Designing a three-helix minibinder against a bacterial transhydrogenase, step by step

The target is soluble pyridine nucleotide transhydrogenase from an Alphaproteobacteria bacterium, an enzyme that passes reducing equivalents between NAD and NADP. The chain used here may be only one domain of it.

Target sequence: MEQARIAMVHAFDLKYKTSIAPILPYGIYTIPECSAAGESEESLQKKGVAYLTGRASYGVNARGQIIGDDAGFLKLLFERDSMKLVGVHVIGEQATELIHIGLAGLLAKADVDLFIQACFNYPTLSELYKYAAYAALDARARSETLMGAGAG

Starting binder, 74 residues: DDAEERRERVLDAVLEAVIKMREGDDLEEILKDVEKIQKDFAKYGSSPSDEIVDQTIAFVINIIKYYIKKKENQ

The predicted pose of the binder on its target:
Amino acid sequence: MEQARIAMVHAFDLKYKTSIAPILPYGIYTIPECSAAGESEESLQKKGVAYLTGRASYGVNARGQIIGDDAGFLKLLFERDSMKLVGVHVIGEQATELIHIGLAGLLAKADVDLFIQACFNYPTLSELYKYAAYAALDARARSETLMGAGAG
Amino acid sequence: DDAEERRERVLDAVLEAVIKMREGDDLEEILKDVEKIQKDFAKYGSSPSDEIVDQTIAFVINIIKYYIKKKENQ
């Protein structure tokens, strides 16, 4: 059942309210933990924004396997035309901490290449960002073949 | 509790550095500040939450370096 701890996540943005209000992260202390920042697929669809998803599973990540979390995943949403990061969604162990990497990317207006180049190969859950970025590039390549964009 | 506050202060500071970068502040100075934060935080324990904070700091450093290189190439 949903239990929002938005107040805890909002503690960071009291000073930065003007700069980051549209991308405020939030977390839910359920089992598994859930956290998100930026847009959702639903919000992008309502706005008519073409987007691509990149998804990476804890179950194939070395740290995720060590902690036994095979249900968790990280999902990145990129605007199709610019490939700028617009949304981050994490379900799994440490989701409420892991989200901050995505928040930094949202604040920096990072594109997909930054996640591939700047997210160095630590044997950690943060590698999910790199694999999700690669998955988004793969989705873009497939969509260019079909002349389609976004999750329709 | 005290570890939680420490993590929150560090995250706040490195995210503020990203905002300053976006606002056009001196990238070399911002990098120096965040690298000091990284070194200071590395002295603490290595709980799973601390590890993710370390990764967040490292990612912010890499963002700043990416944009320094990008400016040098323009």
């Amino acid at each position: 059942m949903e239990q929002a701890r938005i107040a805890m996540v909002h503690a960071f943005d009291l000073k930065y309210k003007t700069s980051i209000a549209p991308i405020l992260p939030y977390g839910i202390y359920t089992i598994p933990e859930c956290s998100a920042a930026g847009e959702s697929e639903e919000s992008l669809q309502k706005k008519g924004v073409a987007y691509l998803t990149g998804r990476a599973s804890y179950g194939v990540n070395a740290r995720g396997q060590i902690i036994g979390d095979d249900a968790g995943f990280l999902k990145l949403l990129f605007e199709r035309d610019s490939m700028k990061l617009v949304g981050v969604h994490v379900i799994g162990e440490q989701a409420t901490e892991l989200i901050h990497i995505g928040l930094a990317g949202l604040l920096a207006k990072a594109d997909v290449d930054l996640f591939i180049q700047a997210c160095f190969n630590y044997p950690t859950l943060s590698e999910l960002y790199k694999y999700a970025a690669y998955a988004a590039l793969d989705a873009r390549a497939r969509s260019e073949t079909l002349m389609g964009a976004g999750a329709g | 509790d005290d570890a939680e506050e420490r993590r929150e202060r560090v995250l706040d500071a490195v995210l503020e550095a990203v905002i300053k970068m976006r606002e056009g502040d001196d990238l070399e100075e911002i990098l120096k500040d965040v690298e000091k934060i990284q070194k200071d935080f590395a002295k603490y324990g290595s709980s799973p939450s601390d590890e993710i904070v370390d990764q967040t700091i490292a990612f912010v450093i890499n963002i700043i370096k990416y944009y320094i290189k990008k400016k040098e190439n323009q």

Everything here, structures and outcomes alike, is computed by a prediction model rather than measured, and real binding may differ.

The binder meets the target with helix 1 and helix 3. The target offers a largely nonpolar helical surface, with Ile101, Leu103, Ala104, Leu107, Ala108, Leu114 and Phe115 at its heart. Around this lie charged residues (Lys15, Arg63, Glu97, Lys109) and a loop running from Ala118 to Thr124, with Ser126 just beyond. Each step below mutates the parent sequence, meaning the best design so far, and a mutation is carried forward only if the result is predicted to be better.

Q: Step 1. Consider Leu15Ser + Glu16Asn, both on binder helix 1. Leu15 packs against target Leu103, Ala104 and Leu107, while the binder's Glu16 hydrogen-bonds to the target's Tyr16. Does the pair raise, lower, or preserve binding to the target?

A: Preserves it, by prediction, so the parent sequence stays. Ser15 keeps only light contact with Leu103 and Leu107, and Asn16 has no steady partner. Elsewhere, binder Ser49 gains a hydrogen bond to Glu97 and Gln55 gains one to the backbone of Asn121, which may offset the loss.

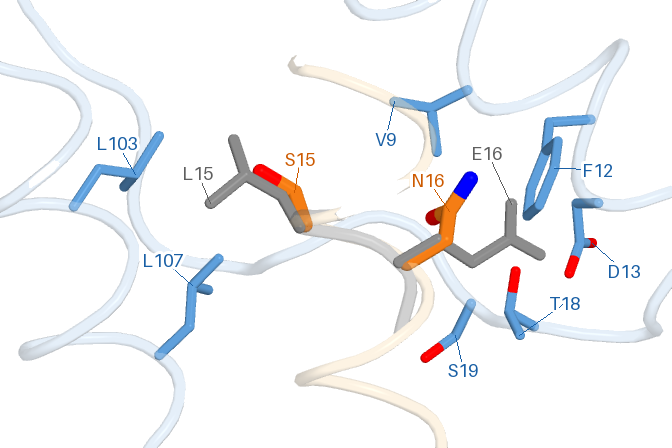
Leu15Ser + Glu16Asn, old side chains gray and new ones orange, with target residues including Leu103 and Leu107 in blue. The close-ups each come from a single predicted structure, whose polar contacts are dashed; only those that persist from model to model count as bonds in the text.

Q: Step 2. If Phe59Trp were made on helix 3, would you call the result a stronger or weaker binder? Phe59 sits among target residues Ile101, Ala104, Leu114, Phe115, Ala118 and Cys119.

A: Much weaker, the model predicts, and the parent sequence stays. Trp59 still touches Ile101, Leu114, Phe115 and Ala118, and hydrogen-bonds to the backbone of Ile101, but it loses Ala104 and Cys119. The larger ring system probably fits this space poorly.

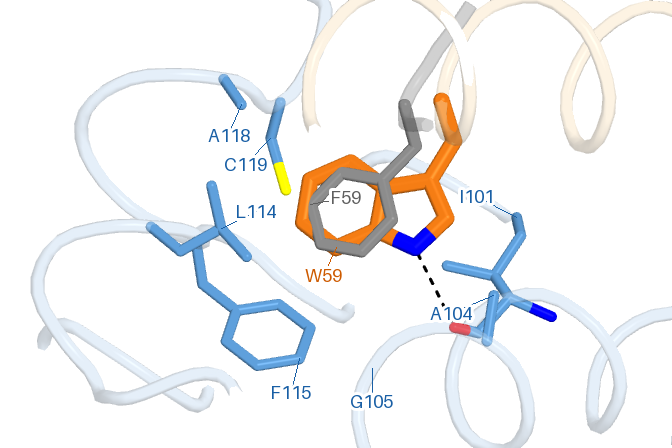
Phe59Trp beside target residues Ile101, Ala104, Leu114, Phe115, Ala118 and Cys119.

Q: Step 3. Quick sanity check on Glu4Ala + Pro48Glu: gain, loss, or wash? Glu4, on helix 1, makes only slight contact with target Met8, and Pro48, on helix 3, makes only slight contact with Gln94.

A: A predicted wash, so neither mutation is kept. Ala4 touches nothing steadily, while Glu48 forms a salt bridge with target Arg63. That arginine already pairs with the binder's Glu51, so a second acid may add little.

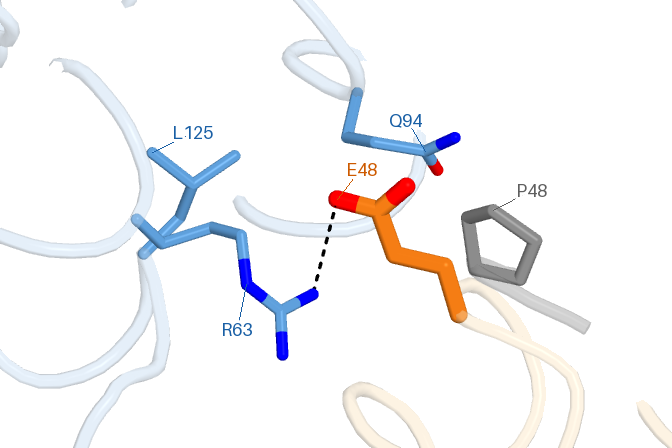
Pro48Glu near target residues Arg63, Gln94 and Leu125.

Q: Step 4. Consider Glu8Ile on helix 1, where Glu8 has no steady contact with the target. Does it raise, lower, or preserve binding?

A: Lowers it, according to the prediction, and the parent sequence stays. Ile8 now packs against target His10, but contacts thin out on helix 3: Phe59 loses Leu114, and Ile63 loses both Ala104 and Leu114. Giving up nonpolar contacts there for one at the edge is a plausible reason for the drop.

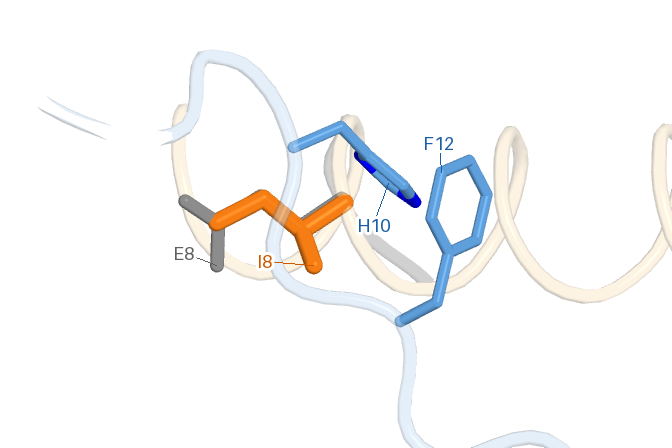
Glu8Ile near target residues His10 and Phe12.

Q: Step 5. If Phe59Leu were made, would you call the result a stronger or weaker binder? Phe59 still has the six target neighbors listed in step 2.

A: Much weaker, by prediction, and Phe59 stays. The model can't place this variant reliably on the target, so there are no new contacts to read. Leucine is nonpolar too, but it is smaller and lacks the aromatic ring, so it likely fills the space less well.

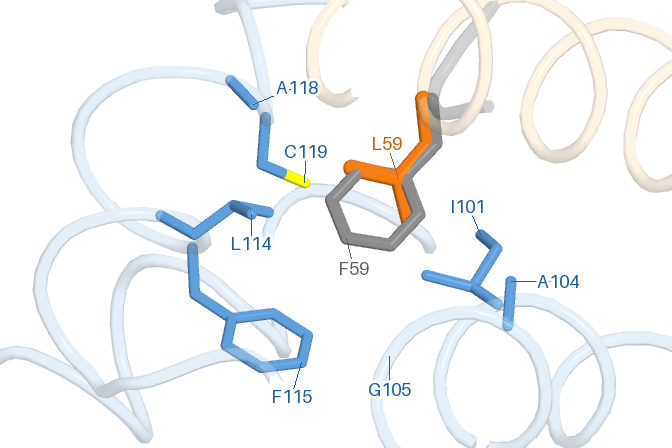
Phe59Leu laid onto the earlier design's pose, with target residues including Ile101, Ala104, Leu114 and Phe115.

Q: Step 6. Quick sanity check on Ile63Trp, one helical turn further along helix 3: gain, loss, or wash? Ile63 packs against target Ala104, Ala108 and Leu114.

A: A large loss, the model predicts, so Ile63 is retained. Again no dependable binding pose emerges. Tryptophan is far bulkier than isoleucine, and there may be no room for it at this spot.

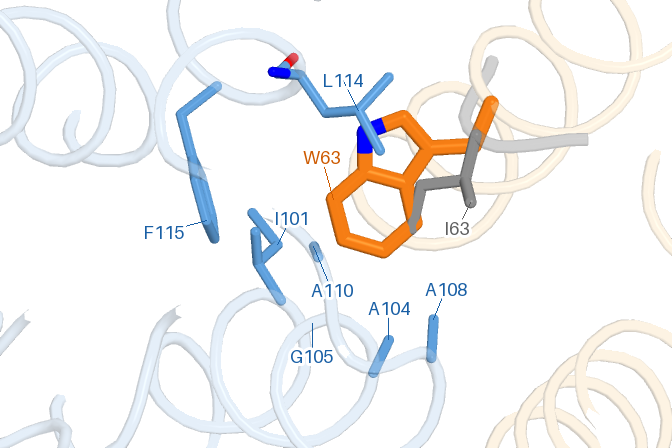
Ile63Trp near target residues Ala104, Ala108, Leu114 and Phe115.

Q: Step 7. Consider Leu11Phe on helix 1, where Leu11 packs against target His100. Does it raise, lower, or preserve binding to the target?

A: Raises it, in the model's estimate, and Phe11 joins the parent sequence. The new side chain keeps His100 and also reaches Glu97. The larger aromatic group probably covers more of the target's surface here.

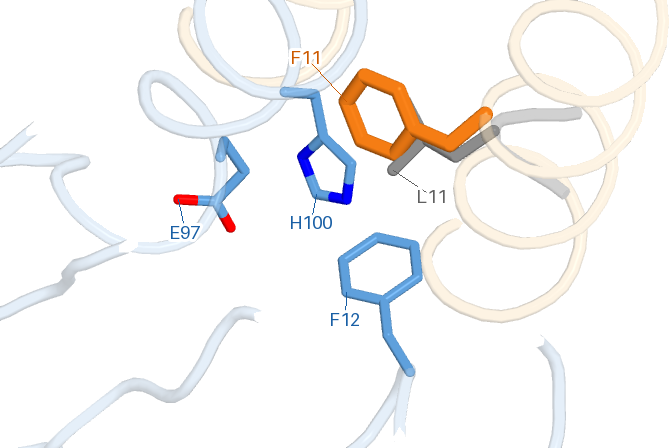
Leu11Phe near target residues Phe12, Glu97 and His100.

Q: Step 8. If Phe59Tyr were made in this new parent sequence, would the result be a stronger or weaker binder? Phe59 now contacts target Ile101, Ala104, Phe115 and Ala118.

A: Much weaker, by prediction, so phenylalanine remains. The model finds no trustworthy placement for the variant. Tyrosine keeps the ring but adds a hydroxyl, and that polar group may be poorly accommodated in such nonpolar surroundings.

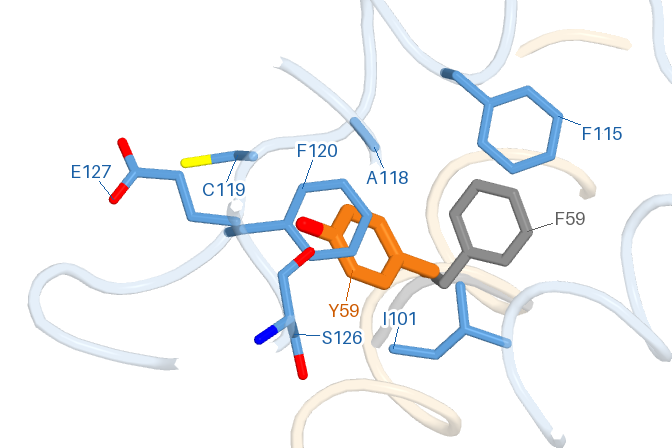
Phe59Tyr laid onto the earlier design's pose, with target residues including Ile101, Phe115, Ala118 and Phe120.

Q: Step 9. Quick sanity check on Val60Ile + Asn62Asp, both on helix 3: gain, loss, or wash? Val60 lightly touches target Ala104, and Asn62 lightly touches Ala118 and Cys119.

A: A large predicted loss, and both mutations are dropped. On paper the contacts look better, with Ile60 packing against Ala104 and Asp62 hydrogen-bonding to the backbone of Cys119. They don't explain the drop, and the two changes can't be judged separately.

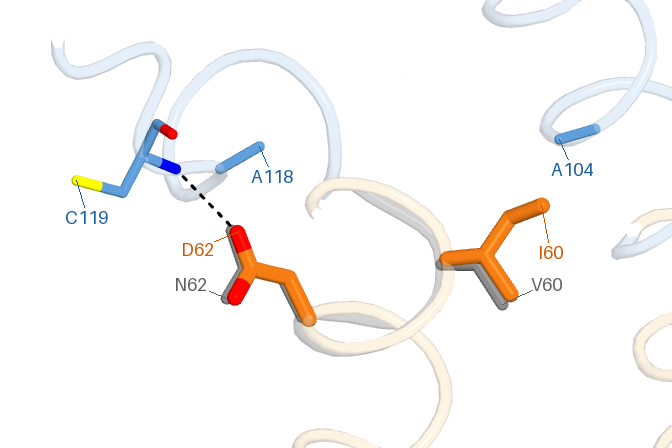
Val60Ile + Asn62Asp near target residues Ala104, Ala118 and Cys119.

Q: Step 10. Consider Phe59Leu once more, this time with Phe11 in the parent sequence. Phe59 packs against target Ile101, Ala104, Phe115 and Ala118. Does the mutation raise, lower, or preserve binding?

A: Lowers it greatly, the model predicts, and Phe59 stays. As in step 5, no pose can be trusted. The improved helix 1 doesn't rescue the change, which fits the idea that leucine is too small a substitute here.

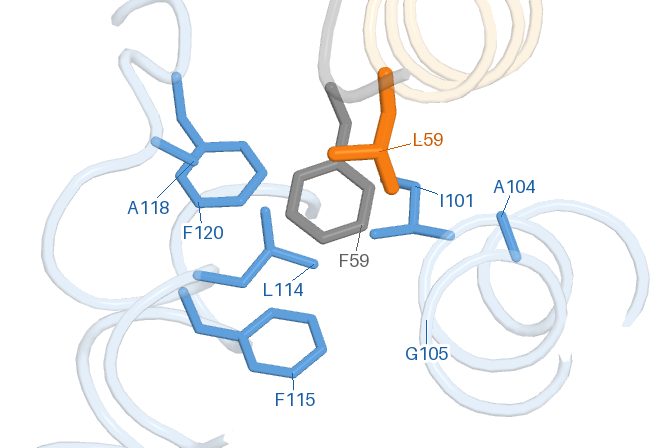
Phe59Leu near target residues Ile101, Ala104, Phe115, Ala118 and Phe120.

Q: Step 11. If Asp12Gln + Arg22Met were made on helix 1, would you call the result a stronger or weaker binder? Asp12 lightly touches target Tyr16. Arg22 packs along Lys109, placing two positive charges close together.

A: Stronger, by prediction, and both mutations enter the parent sequence. Gln12 packs against Lys15 and Tyr16, and Met22 against Ala108 and Lys109. Binder Gln55 also gains hydrogen bonds to Thr124 and Ser126. Removing the like-charge clash at Lys109 probably helps, but the pair was tested together, so the credit can't be divided.

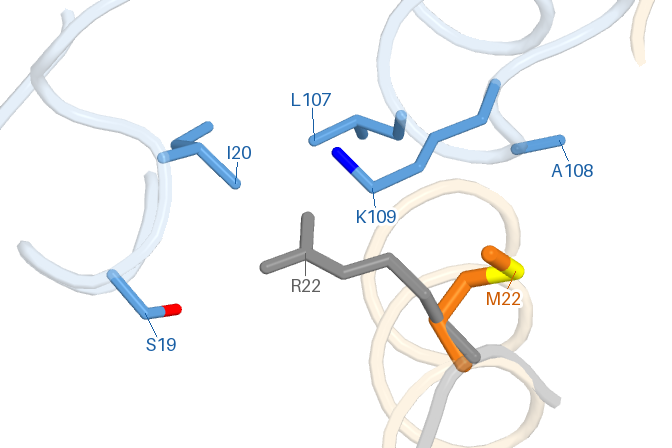
Arg22Met near target residues Leu107, Ala108 and Lys109.

Q: Step 12. Quick sanity check on Ser49Arg, near the start of helix 3: gain, loss, or wash? Ser49 hydrogen-bonds to target Gln94 and Glu97.

A: A wash, as predicted, so serine stays. Arg49 forms salt bridges with Glu33 and Glu97 and packs against Gln94 and Glu97. The contacts alone don't show why these new charge pairs bring no benefit.

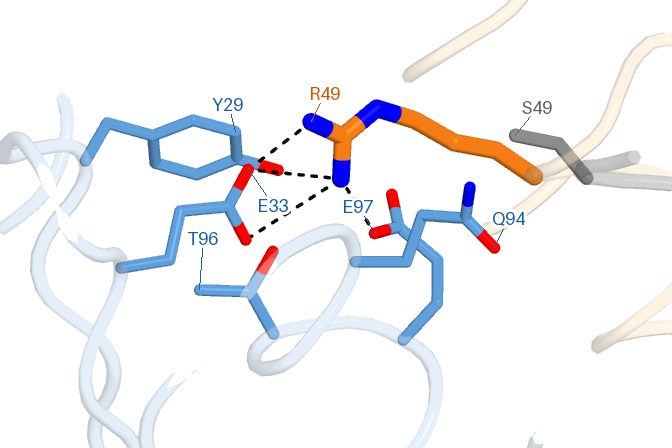
Ser49Arg near target residues Glu33, Gln94 and Glu97.

Q: Step 13. Consider Ile52Val on helix 3, where Ile52 packs against target Gln94, Glu97 and Leu98. Does it raise, lower, or preserve binding?

A: Preserves it, in the model's view, and the parent sequence is unchanged. Val52 keeps Glu97 and Leu98 but gives up Gln94. The two side chains are both nonpolar and differ little in size, which likely accounts for the small effect.

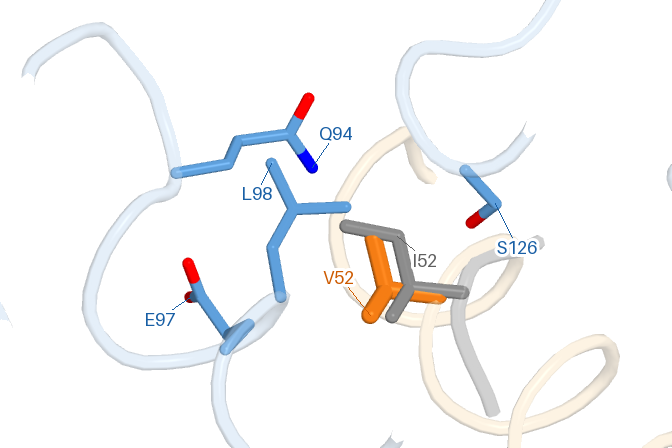
Ile52Val near target residues Gln94, Glu97 and Leu98.

Q: Step 14. If Leu15Lys were made on helix 1, would you call the result a stronger or weaker binder? Leu15 packs against target Tyr16, Leu103, Ala104 and Leu107.

A: Neither; it is predicted to be comparable to before, and leucine stays. Lys15 keeps only Leu107, binder Ile19 loses that same residue, and Gln55 loses its hydrogen bonds to Thr124 and Ser126. So many lost contacts would suggest a weaker binder, and the contacts don't explain why the prediction holds steady.

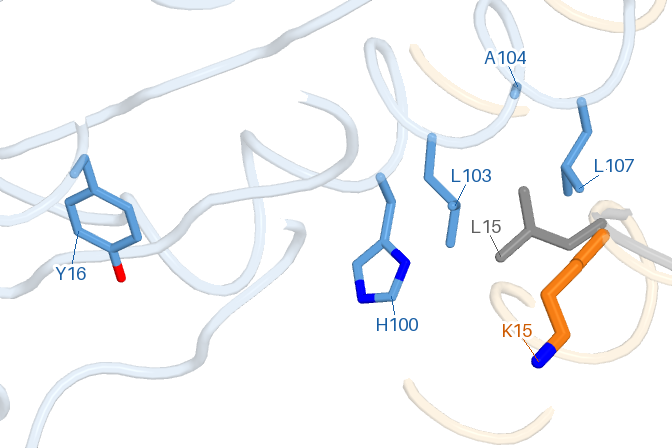
Leu15Lys near target residues Tyr16, Leu103, Ala104 and Leu107.

Q: Step 15. Quick sanity check on Val60Met + Asn62Gln: gain, loss, or wash? Val60 lightly touches target Ala104, while Asn62 packs against Ala118 and hydrogen-bonds to its backbone.

A: A large loss, by prediction, and the parent sequence stays. Met60 finds no steady contact. Gln62 packs against Ala118 and Cys119, but its hydrogen bond moves to the backbone of Cys119. Both new side chains are longer and may fit less well, though the test can't say which one does the harm.

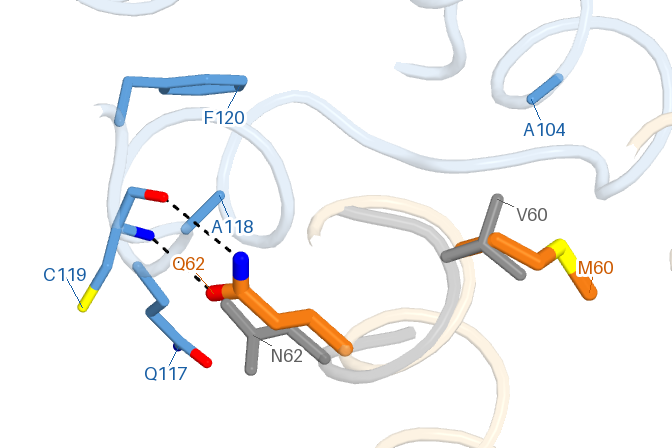
Val60Met + Asn62Gln near target residues Ala104, Ala118 and Cys119.

Q: Step 16. Consider Gln55Asp on helix 3. Gln55 packs against target Tyr122, Thr124 and Ser126, and hydrogen-bonds to the last two. Does it raise, lower, or preserve binding?

A: Raises it, the model predicts, and Asp55 is carried forward. It hydrogen-bonds to Asn121, both side chain and backbone, and to Thr124 and Ser126, while packing against Phe120, Asn121 and Ser126. A short, charged acid probably suits this polar stretch of the target better than the longer, neutral glutamine.

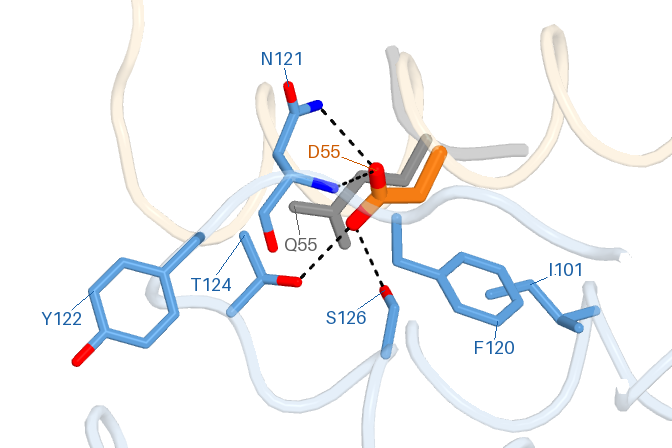
Gln55Asp near target residues Phe120, Asn121, Thr124 and Ser126.

The best design overall is the step 16 sequence, which carries Leu11Phe, Asp12Gln, Arg22Met and Gln55Asp. It is predicted to bind far better than the starting binder.

Final binder: DDAEERRERVFQAVLEAVIKMMEGDDLEEILKDVEKIQKDFAKYGSSPSDEIVDDTIAFVINIIKYYIKKKENQ

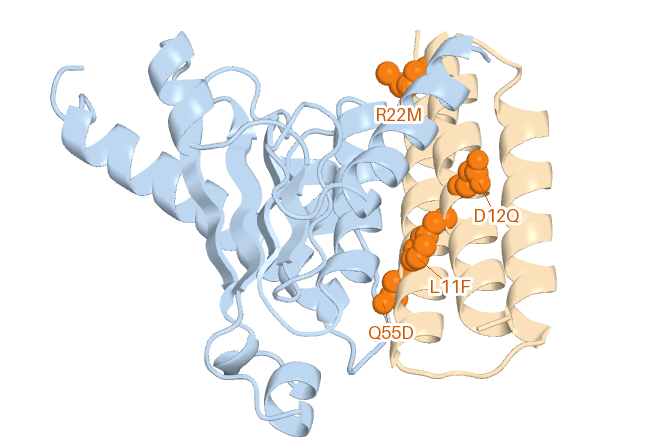
The whole final complex, with the target pale blue, the binder pale orange, and the side chains that differ from the start shown as orange spheres.

What does this target want from a binder? Above all, the predictions favor phenylalanine at position 59, set against Ile101, Ala104, Phe115 and Ala118. Tryptophan, leucine and tyrosine all fare much worse there. Nearby, Ile63 suits the surface around Ala104 and Ala108, and tryptophan is best avoided. Val60 and Asn62 also look worth keeping, since both paired changes bring large predicted losses, though neither residue was tested alone.

On helix 1, a large aromatic at position 11 is favored against Glu97 and His100. Near Lys109, a nonpolar side chain such as Met22 looks preferable to a positive one, with the caution that it arrived together with Gln12. Glu8 is better left alone than turned into isoleucine, and in the final model it forms a salt bridge with Lys15.

Facing Asn121, Thr124 and Ser126, a short acidic side chain at position 55 is favored over glutamine. Other places are more forgiving: position 15 accepts lysine, position 49 accepts arginine and position 52 accepts valine, all with little predicted change. The broader lesson is that a longer list of contacts doesn't guarantee a better prediction; fit around Phe59 appears to matter more.